Researcher: The target is a LytTR family transcriptional regulator from Streptococcus, possibly a single domain of it: MKVSLEKVAHGETEVIIRYTEMTDSLRSLINLVAGQAEKILGRNEEGQRFILISEILYFESVDGRVYAYTASDVLQVAQTLKELTKIYPDSFFRCSKSMLLNILRIAHFKSQAYGRIEARLDNGEKIIISRKYAGALRQLLAEGVQDENEMAENF

The starting binder is a nanobody, numbered sequentially along its chain: DVQLVESGGGLVQPGGSLRLSCAASGRSISTYRMGWFRQAPGKAREFVVAISWKGSTKDAVSLEGRFTISRDNAKNTVYLQINSLRPEDTAVYYCASTRFAYLRLLSNPDLYDYWGQGTLVTVSS

Predicted complex (target, then binder):
């Protein structure tokens, strides 16, 4: 894969994908990148605003309510964690029963005792991924890219 | 796998309307995004319209809103309503399905997994 950068004077950041064949790995990359450009409506004490998915470190379910955590703000969202995984596939990893972690906001992974994984976010926060969920992450990382056709058969 | 069969094509006069159907089998389409494409003789396959599994839609701007997609998940069927038909709408119309999540990119035919064999629409000149 060839990667190039071009600085422009103004405008939104662009991602341009040139390809000869639409592979399953390329579809996963497109899905991940396209998800980061999405927005979600959130609510805090000041009212409602749209949040870029790329600004969200993780979602957490607390007492039946779901909150989006950014570097500077915490906003309630209307969706459940289950709904969020369907709306933004490949953008978030379920790291516990109550938390979805933005894959692109993870700086490092570190293996832990008892089959757990420590994920360090780019804001410095550390999240422990329990054994129940760590297996799926290890499999994803070891394989590189999952076959989307195999996953489609489970819908 | 999903199998898709289009129907409802035929000969129509300019200014007329036509409704195409796309019957799916093999799997429920309730978790798929669906699209319509068309191919005129000697031309590349062209995006017409797509619908998300929740009912949001995207259409080709050049078609000026004359094409409306709808879905009936209970009948496992997708529809294309074509209004104000013009001779340049003459083409084979294809139904397609995909698991790809983001509707705004579904004008790209390479993102679709399953395709029907097409139904011919002819608009008399």
């Amino acid at each position: 894969m060839k990667v190039s950068l071009e600085k422009v004077a103004h405008g939104e950041t662009e991602v341009i994908i040139r390809y000869t064949e639409m592979t399953d790995s390329l579809r996963s990359l497109i899905n991940l990148v396209a998800g980061q450009a999405e927005k979600i409506l959130g609510r805090n004490e000041e009212g409602q605003r749209f949040i870029l998915i790329s600004e969200i470190l993780y979602f957490e379910s607390v007492d039946g309510r779901v909150y989006a955590y950014t570097a500077s703000d915490v906003l309630q969202v209307a969706q459940t964690l289950k709904e969020l995984t369907k709306i933004y596939p490949d953008s978030f990893f379920r790291c516990s029963k109550s938390m979805l972690l933005n894959i692109l906001r993870i700086a490092h992974f570190k293996s832990q005792a008892y089959g757990r994984i420590e994920a360090r976010l780019d804001n410095g926060e550390k999240i422990i991924i329990s054994r129940k969920y760590a297996g799926a992450l290890r499999q994803l990382l070891a394989e590189g890219v999952q076959d989307e056709n195999e996953m489609a058969e489970n819908f | 796998d999903v199998q898709l069969v289009e129907s409802g094509g035929g000969l129509v006069q300019p200014g007329g309307s036509l409704r195409l159907s796309c019957a799916a089998s093999g799997r429920s389409i309730s978790t798929y995004r669906m699209g319509w494409f068309r191919q005129a003789p000697g031309k590349a396959r062209e995006f017409v319209v797509a619908i998300s599994w929740k009912g949001s839609t995207k259409d080709a701007v050049s078609l000026e809103g004359r094409f409306t997609i709808s879905r009936d998940n209970a009948k496992n069927t997708v529809y294309l309503q074509i209004n104000s038909l013009r001779p340049e709408d003459t083409a084979v119309y294809y139904c397609a399905s995909t698991r790809f999540a983001y509707l705004r990119l579904l004008s790209n035919p390479d993102l679709y997994d399953y395709w029907g064999q097409g139904t011919l629409v002819t608009v008399s000149s």

Modeller: All structures and binding outcomes here are predictions from modelled complexes, not measurements.

Researcher: Can you help me understand how F100L, in CDR3, affects recognition of the target?

Modeller: Predicted recognition suffers. The binder's F100 rests against I30 and N31 on a target helix, and with leucine the model finds no reliable binding arrangement. Leucine may fill that space poorly. The starting design remains the template for the next step.

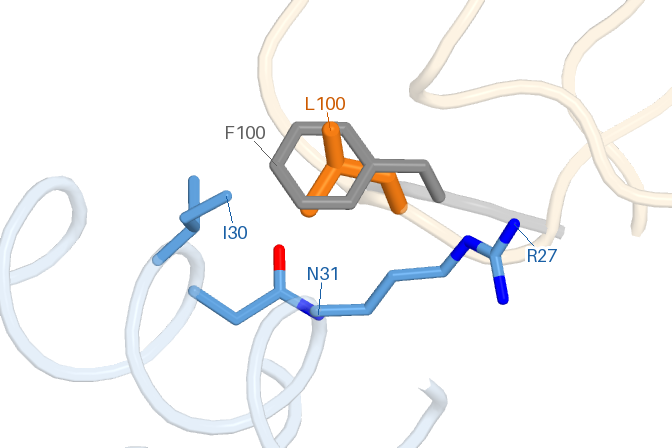
F100L beside target R27, I30 and N31, with the old side chain gray, the new one orange and the target's residues blue. Each close-up shows one of several predicted models, with close polar atoms joined by dashes; some don't hold up in repeat predictions, and the text doesn't count them.

Researcher: Assume R104D is introduced in CDR3. Is binding predicted to drop?

Modeller: Yes, steeply, so the edit is discarded. R104 forms a salt bridge with target E38, and both touches A34 and hydrogen-bonds to its backbone. The variant has no dependable placement, plausibly because a short, negative aspartate loses those interactions and repels E38.

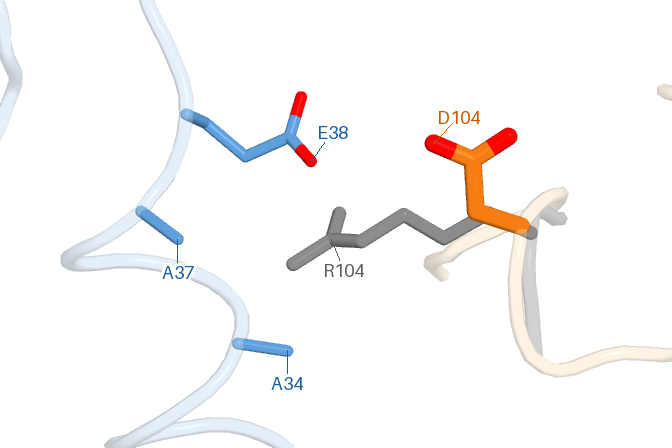
R104D beside target A34, A37 and E38.

Researcher: Would Y102T, in the same loop, strengthen the binder's grip?

Modeller: No, the predicted grip is far weaker, and Y102 stays. Its ring lies across target N31, A34, G35, E38 and Y88. Small residues such as alanine and glycine leave room on a helix for a broad ring. Threonine probably cannot cover that patch, and the modelled complex becomes uncertain.

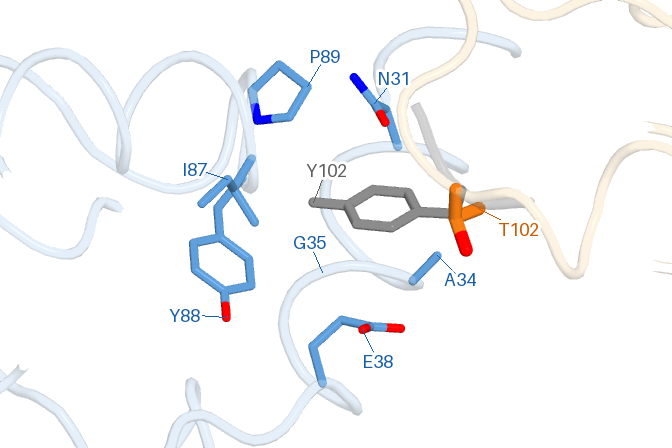
Y102T, laid onto the earlier design's pose, with target N31, A34, G35, E38 and Y88.

Researcher: What does combining R104D with D113S do to recognition?

Modeller: It suffers in the prediction, and neither edit is kept. The pair removes R104's salt bridge to target E38 and D113's to target R27. The loss is milder than with R104D alone, but without a trustworthy arrangement the contacts cannot say why.

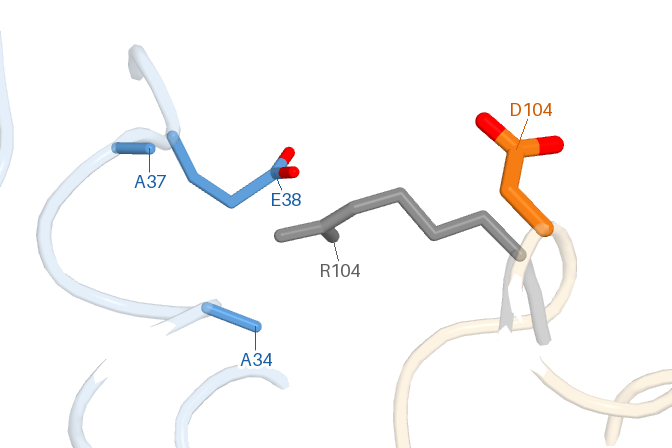
R104D beside target A34, A37 and E38.

Researcher: Suppose we make W53L in CDR2. Does predicted binding fall?

Modeller: No, it stays about level, and the template is unchanged. Tryptophan leans on target K86, whereas leucine makes no consistent contact. That packing seems to contribute little.

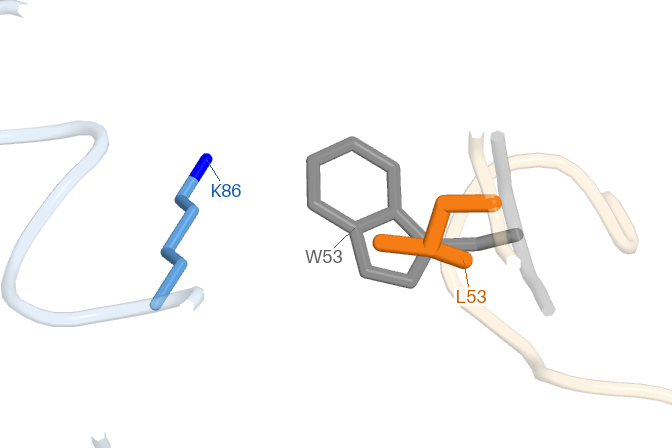
W53L beside target K86.

Researcher: Would F100V tighten the grip?

Modeller: Yes, predicted binding is much stronger, and this becomes the template. Valine sits against target R27 instead of I30 and N31. The backbones of binder R99 and A101 now hydrogen-bond to target N31, and binder R33 bonds to the backbone of target K86. These gains come despite the loss of D113's salt bridge to target R27, R104's packing on A34 and D110's on M22. Since leucine fares poorly here, I infer that valine's short, beta-branched shape lets the loop settle against the helix.

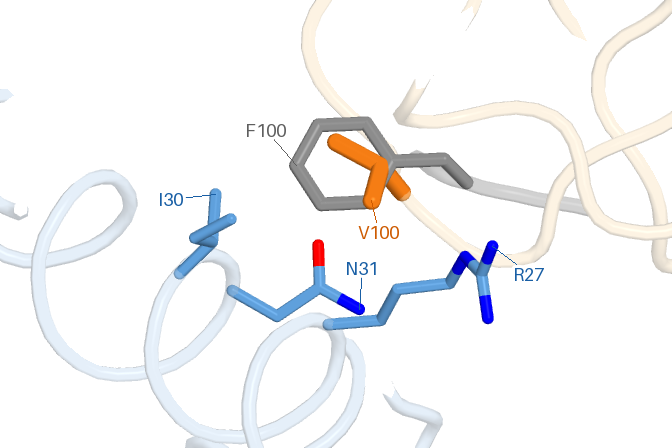
F100V beside target R27, I30 and N31.

Researcher: How does W53A affect recognition?

Modeller: It looks essentially the same in the model, so the template stands. W53 now touches target E83, K86 and I87, and alanine holds none of them steadily. Again, the large ring appears dispensable.

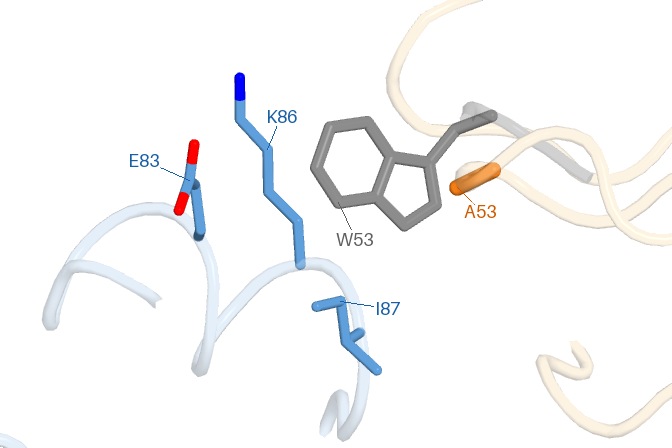
W53A beside target E83, K86 and I87.

Researcher: Assume Y102V, L105I and D113K go into CDR3 together. Is binding predicted to drop?

Modeller: Yes, and all are set aside. Valine only grazes target I30, N31 and A34, in place of tyrosine's broad coverage. L105 brushes target I30 and A34, and isoleucine brushes just I30. Lysine turns D113's likely repulsion from target D24 into a salt bridge, but binder R104 loses its bonds to A34 and E38. The losses probably outweigh that gain, though no single edit can be blamed.

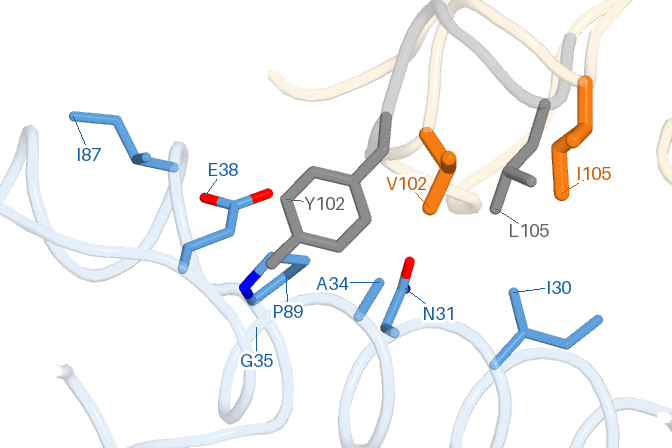
Y102V and L105I beside target I30, N31, A34, G35 and E38.

Researcher: Would Y112F, also in CDR3, strengthen the grip?

Modeller: No, predicted binding stays roughly where it is, and we keep tyrosine. Either ring only skims target R27, so the hydroxyl seems to matter little.

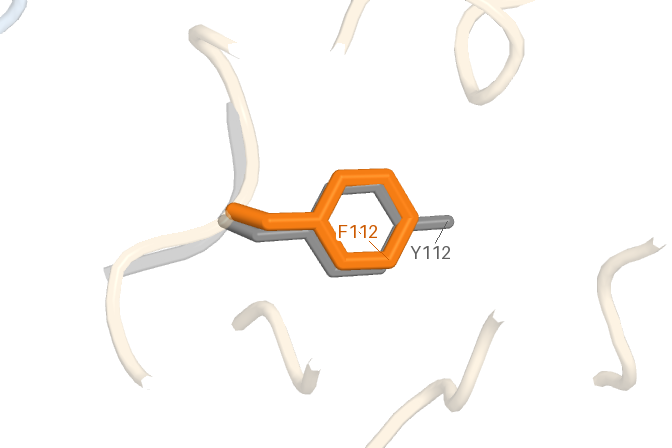
Y112F, with no target residue close enough to be drawn.

Researcher: I wonder what Y102S, R104Y and L111R together do to recognition.

Modeller: Predicted recognition suffers badly, and the template stays. The edits remove Y102's broad ring, R104's positive charge beside target E38, and L111's hydrophobic contact with target M22. No convincing complex emerges. That fits the earlier losses at 102 and 104, without isolating any edit.

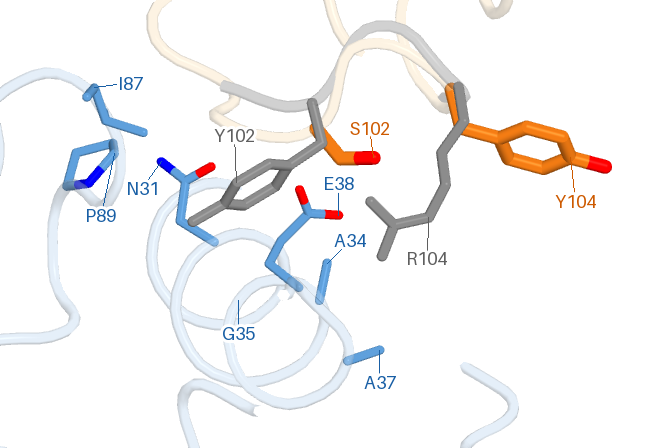
Y102S and R104Y, laid onto the earlier design's pose, with target N31, A34, G35 and E38.

Researcher: If W53L and the CDR3 edit R99S are introduced together, does predicted binding drop?

Modeller: No, it rises, and both enter the template. Leucine touches target K86 but gives up tryptophan's contacts with E83 and I87. Serine preserves the hydrogen bond to target N31, which uses the binder's backbone. The contacts don't explain the gain. W53L alone is neutral on the starting design, which hints at R99S, but serine is never tried alone.

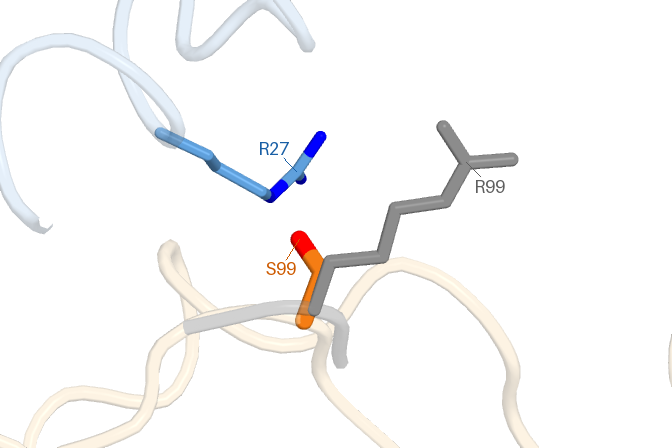
R99S beside target R27.

Researcher: Would L111F improve the grip?

Modeller: No, the modelled grip weakens, so leucine stays. Phenylalanine keeps the contact with target M22 and the backbone hydrogen bond to R27, and also reaches I30. The ring may crowd this spot, although the contacts themselves show no penalty.

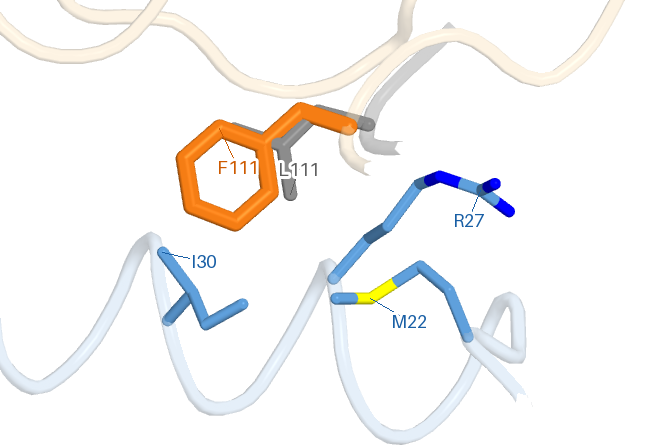
L111F beside target M22, R27 and I30.

Researcher: What is the effect of P109E, in CDR3, on recognition?

Modeller: Predicted recognition is essentially unchanged, as is the template. Neither proline nor glutamate engages the target consistently, which may be why the added charge is tolerated.

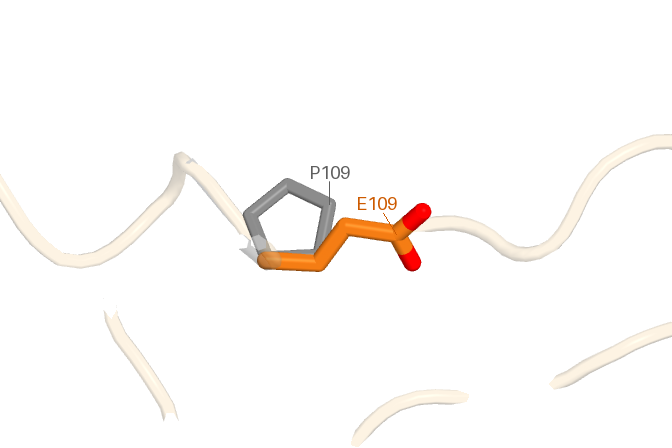
P109E, with no target residue close enough to be drawn.

Researcher: Assume L105D is introduced. Is binding expected to fall?

Modeller: Yes, sharply, and the edit is dropped. Leucine only brushes target I30 and A34, yet with aspartate the model cannot place the binder reliably. Those nonpolar side chains offer a charge no partner, so pressing it against them is probably costly.

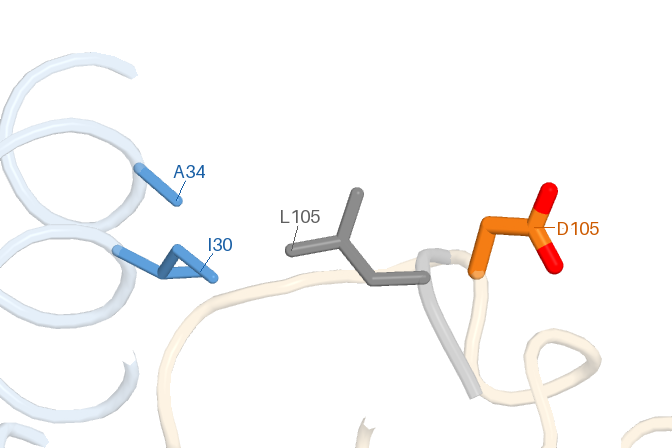
L105D, laid onto the earlier design's pose, with target I30 and A34.

Researcher: Would L53F with D113L strengthen the grip?

Modeller: No, computed binding holds about level, and the template stands. Phenylalanine adds target I87 to the K86 contact. Leucine at 113 still lies against target R27 and removes the negative charge near D24. Both look reasonable chemically, but together they bring no clear benefit.

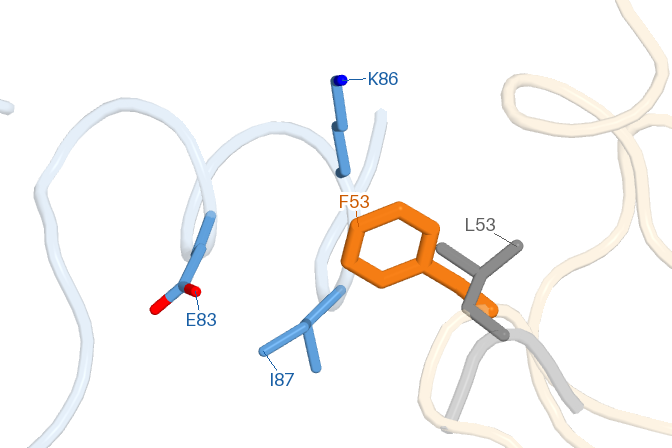
L53F beside target E83, K86 and I87.

Researcher: How do T31S in CDR1, L53V and L105F together affect recognition?

Modeller: Predicted recognition improves, and all are carried into the template. Binder S31 touches target K86 as threonine does, while V53 reaches I87 as well as K86. F105 sits firmly on target I30 and A34, where leucine makes only glancing contact. Hydrogen bonds also form from binder S30 to target K86 and from binder N108 to target Y19. Fuller coverage of the nonpolar patch plausibly helps, but the credit belongs to the combination.

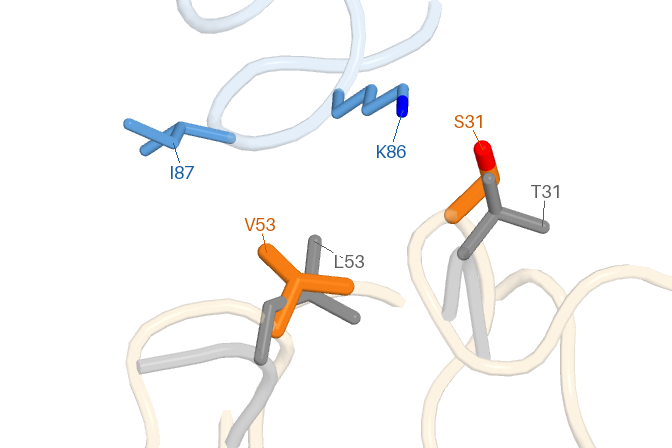
L53V and T31S beside target K86 and I87.

Researcher: Suppose A101Q, N108V and D113A go into CDR3. Is binding predicted to drop?

Modeller: Yes, heavily, so none is kept. Glutamine retains alanine's backbone bond to target N31 and its contact with P89. Valine cannot supply N108's hydrogen bond to target Y19, and alanine at 113 only grazes D24 and R27, giving up aspartate's packing on R27. Binder S30 also loses its bond to target K86, and binder R33 and V53 lose hold of I87. The larger glutamine might nudge that side away, but the edits cannot be separated.

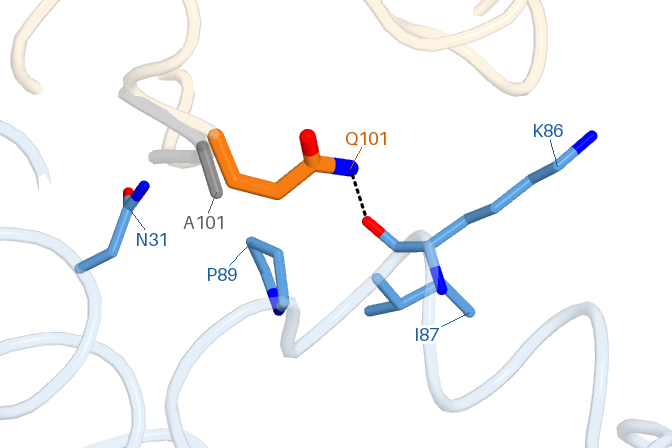
A101Q beside target N31, K86, I87 and P89.

Researcher: Which design comes out best overall?

Modeller: The one carrying T31S, W53V, R99S, F100V and L105F. Its modelled interface is confident, and its predicted binding is far better than the starting design's: DVQLVESGGGLVQPGGSLRLSCAASGRSISSYRMGWFRQAPGKAREFVVAISVKGSTKDAVSLEGRFTISRDNAKNTVYLQINSLRPEDTAVYYCASTSVAYLRFLSNPDLYDYWGQGTLVTVSS

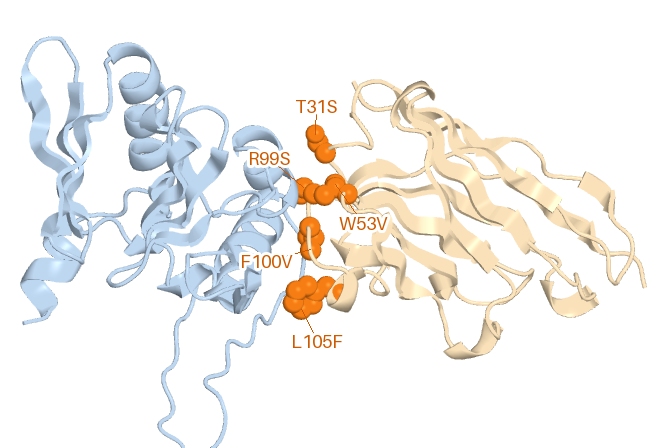
The whole final complex, with the target pale blue, the binder pale orange and side chains that differ from the start as orange spheres.

Researcher: What does this target want from a binder?

Modeller: The predictions favor a CDR3 fitted along the target helix around R27 to G35. On the binder, that means compact valine at 100, with the backbone at 99 and 101 bonding to target N31. It also means a broad aromatic at 102 over target A34 and G35, arginine at 104 facing target E38, and a hydrophobic side chain at 105 over target I30 and A34.

In the best model, binder N108 and D110 hydrogen-bond to target Y19, and L111 covers target M22. Binder S30, S31, R33, V53 and K54 hold target K86 and I87, though position 53 accepts varied nonpolar sizes. Binder positions 109 and 112 tolerate the edits tried.

The predictions disfavor leucine at 100, small residues at 102, aspartate at 104 or 105, and phenylalanine at 111. They also suggest caution about enlarging 101 or removing the polar group at 108, although those edits appear only in combination.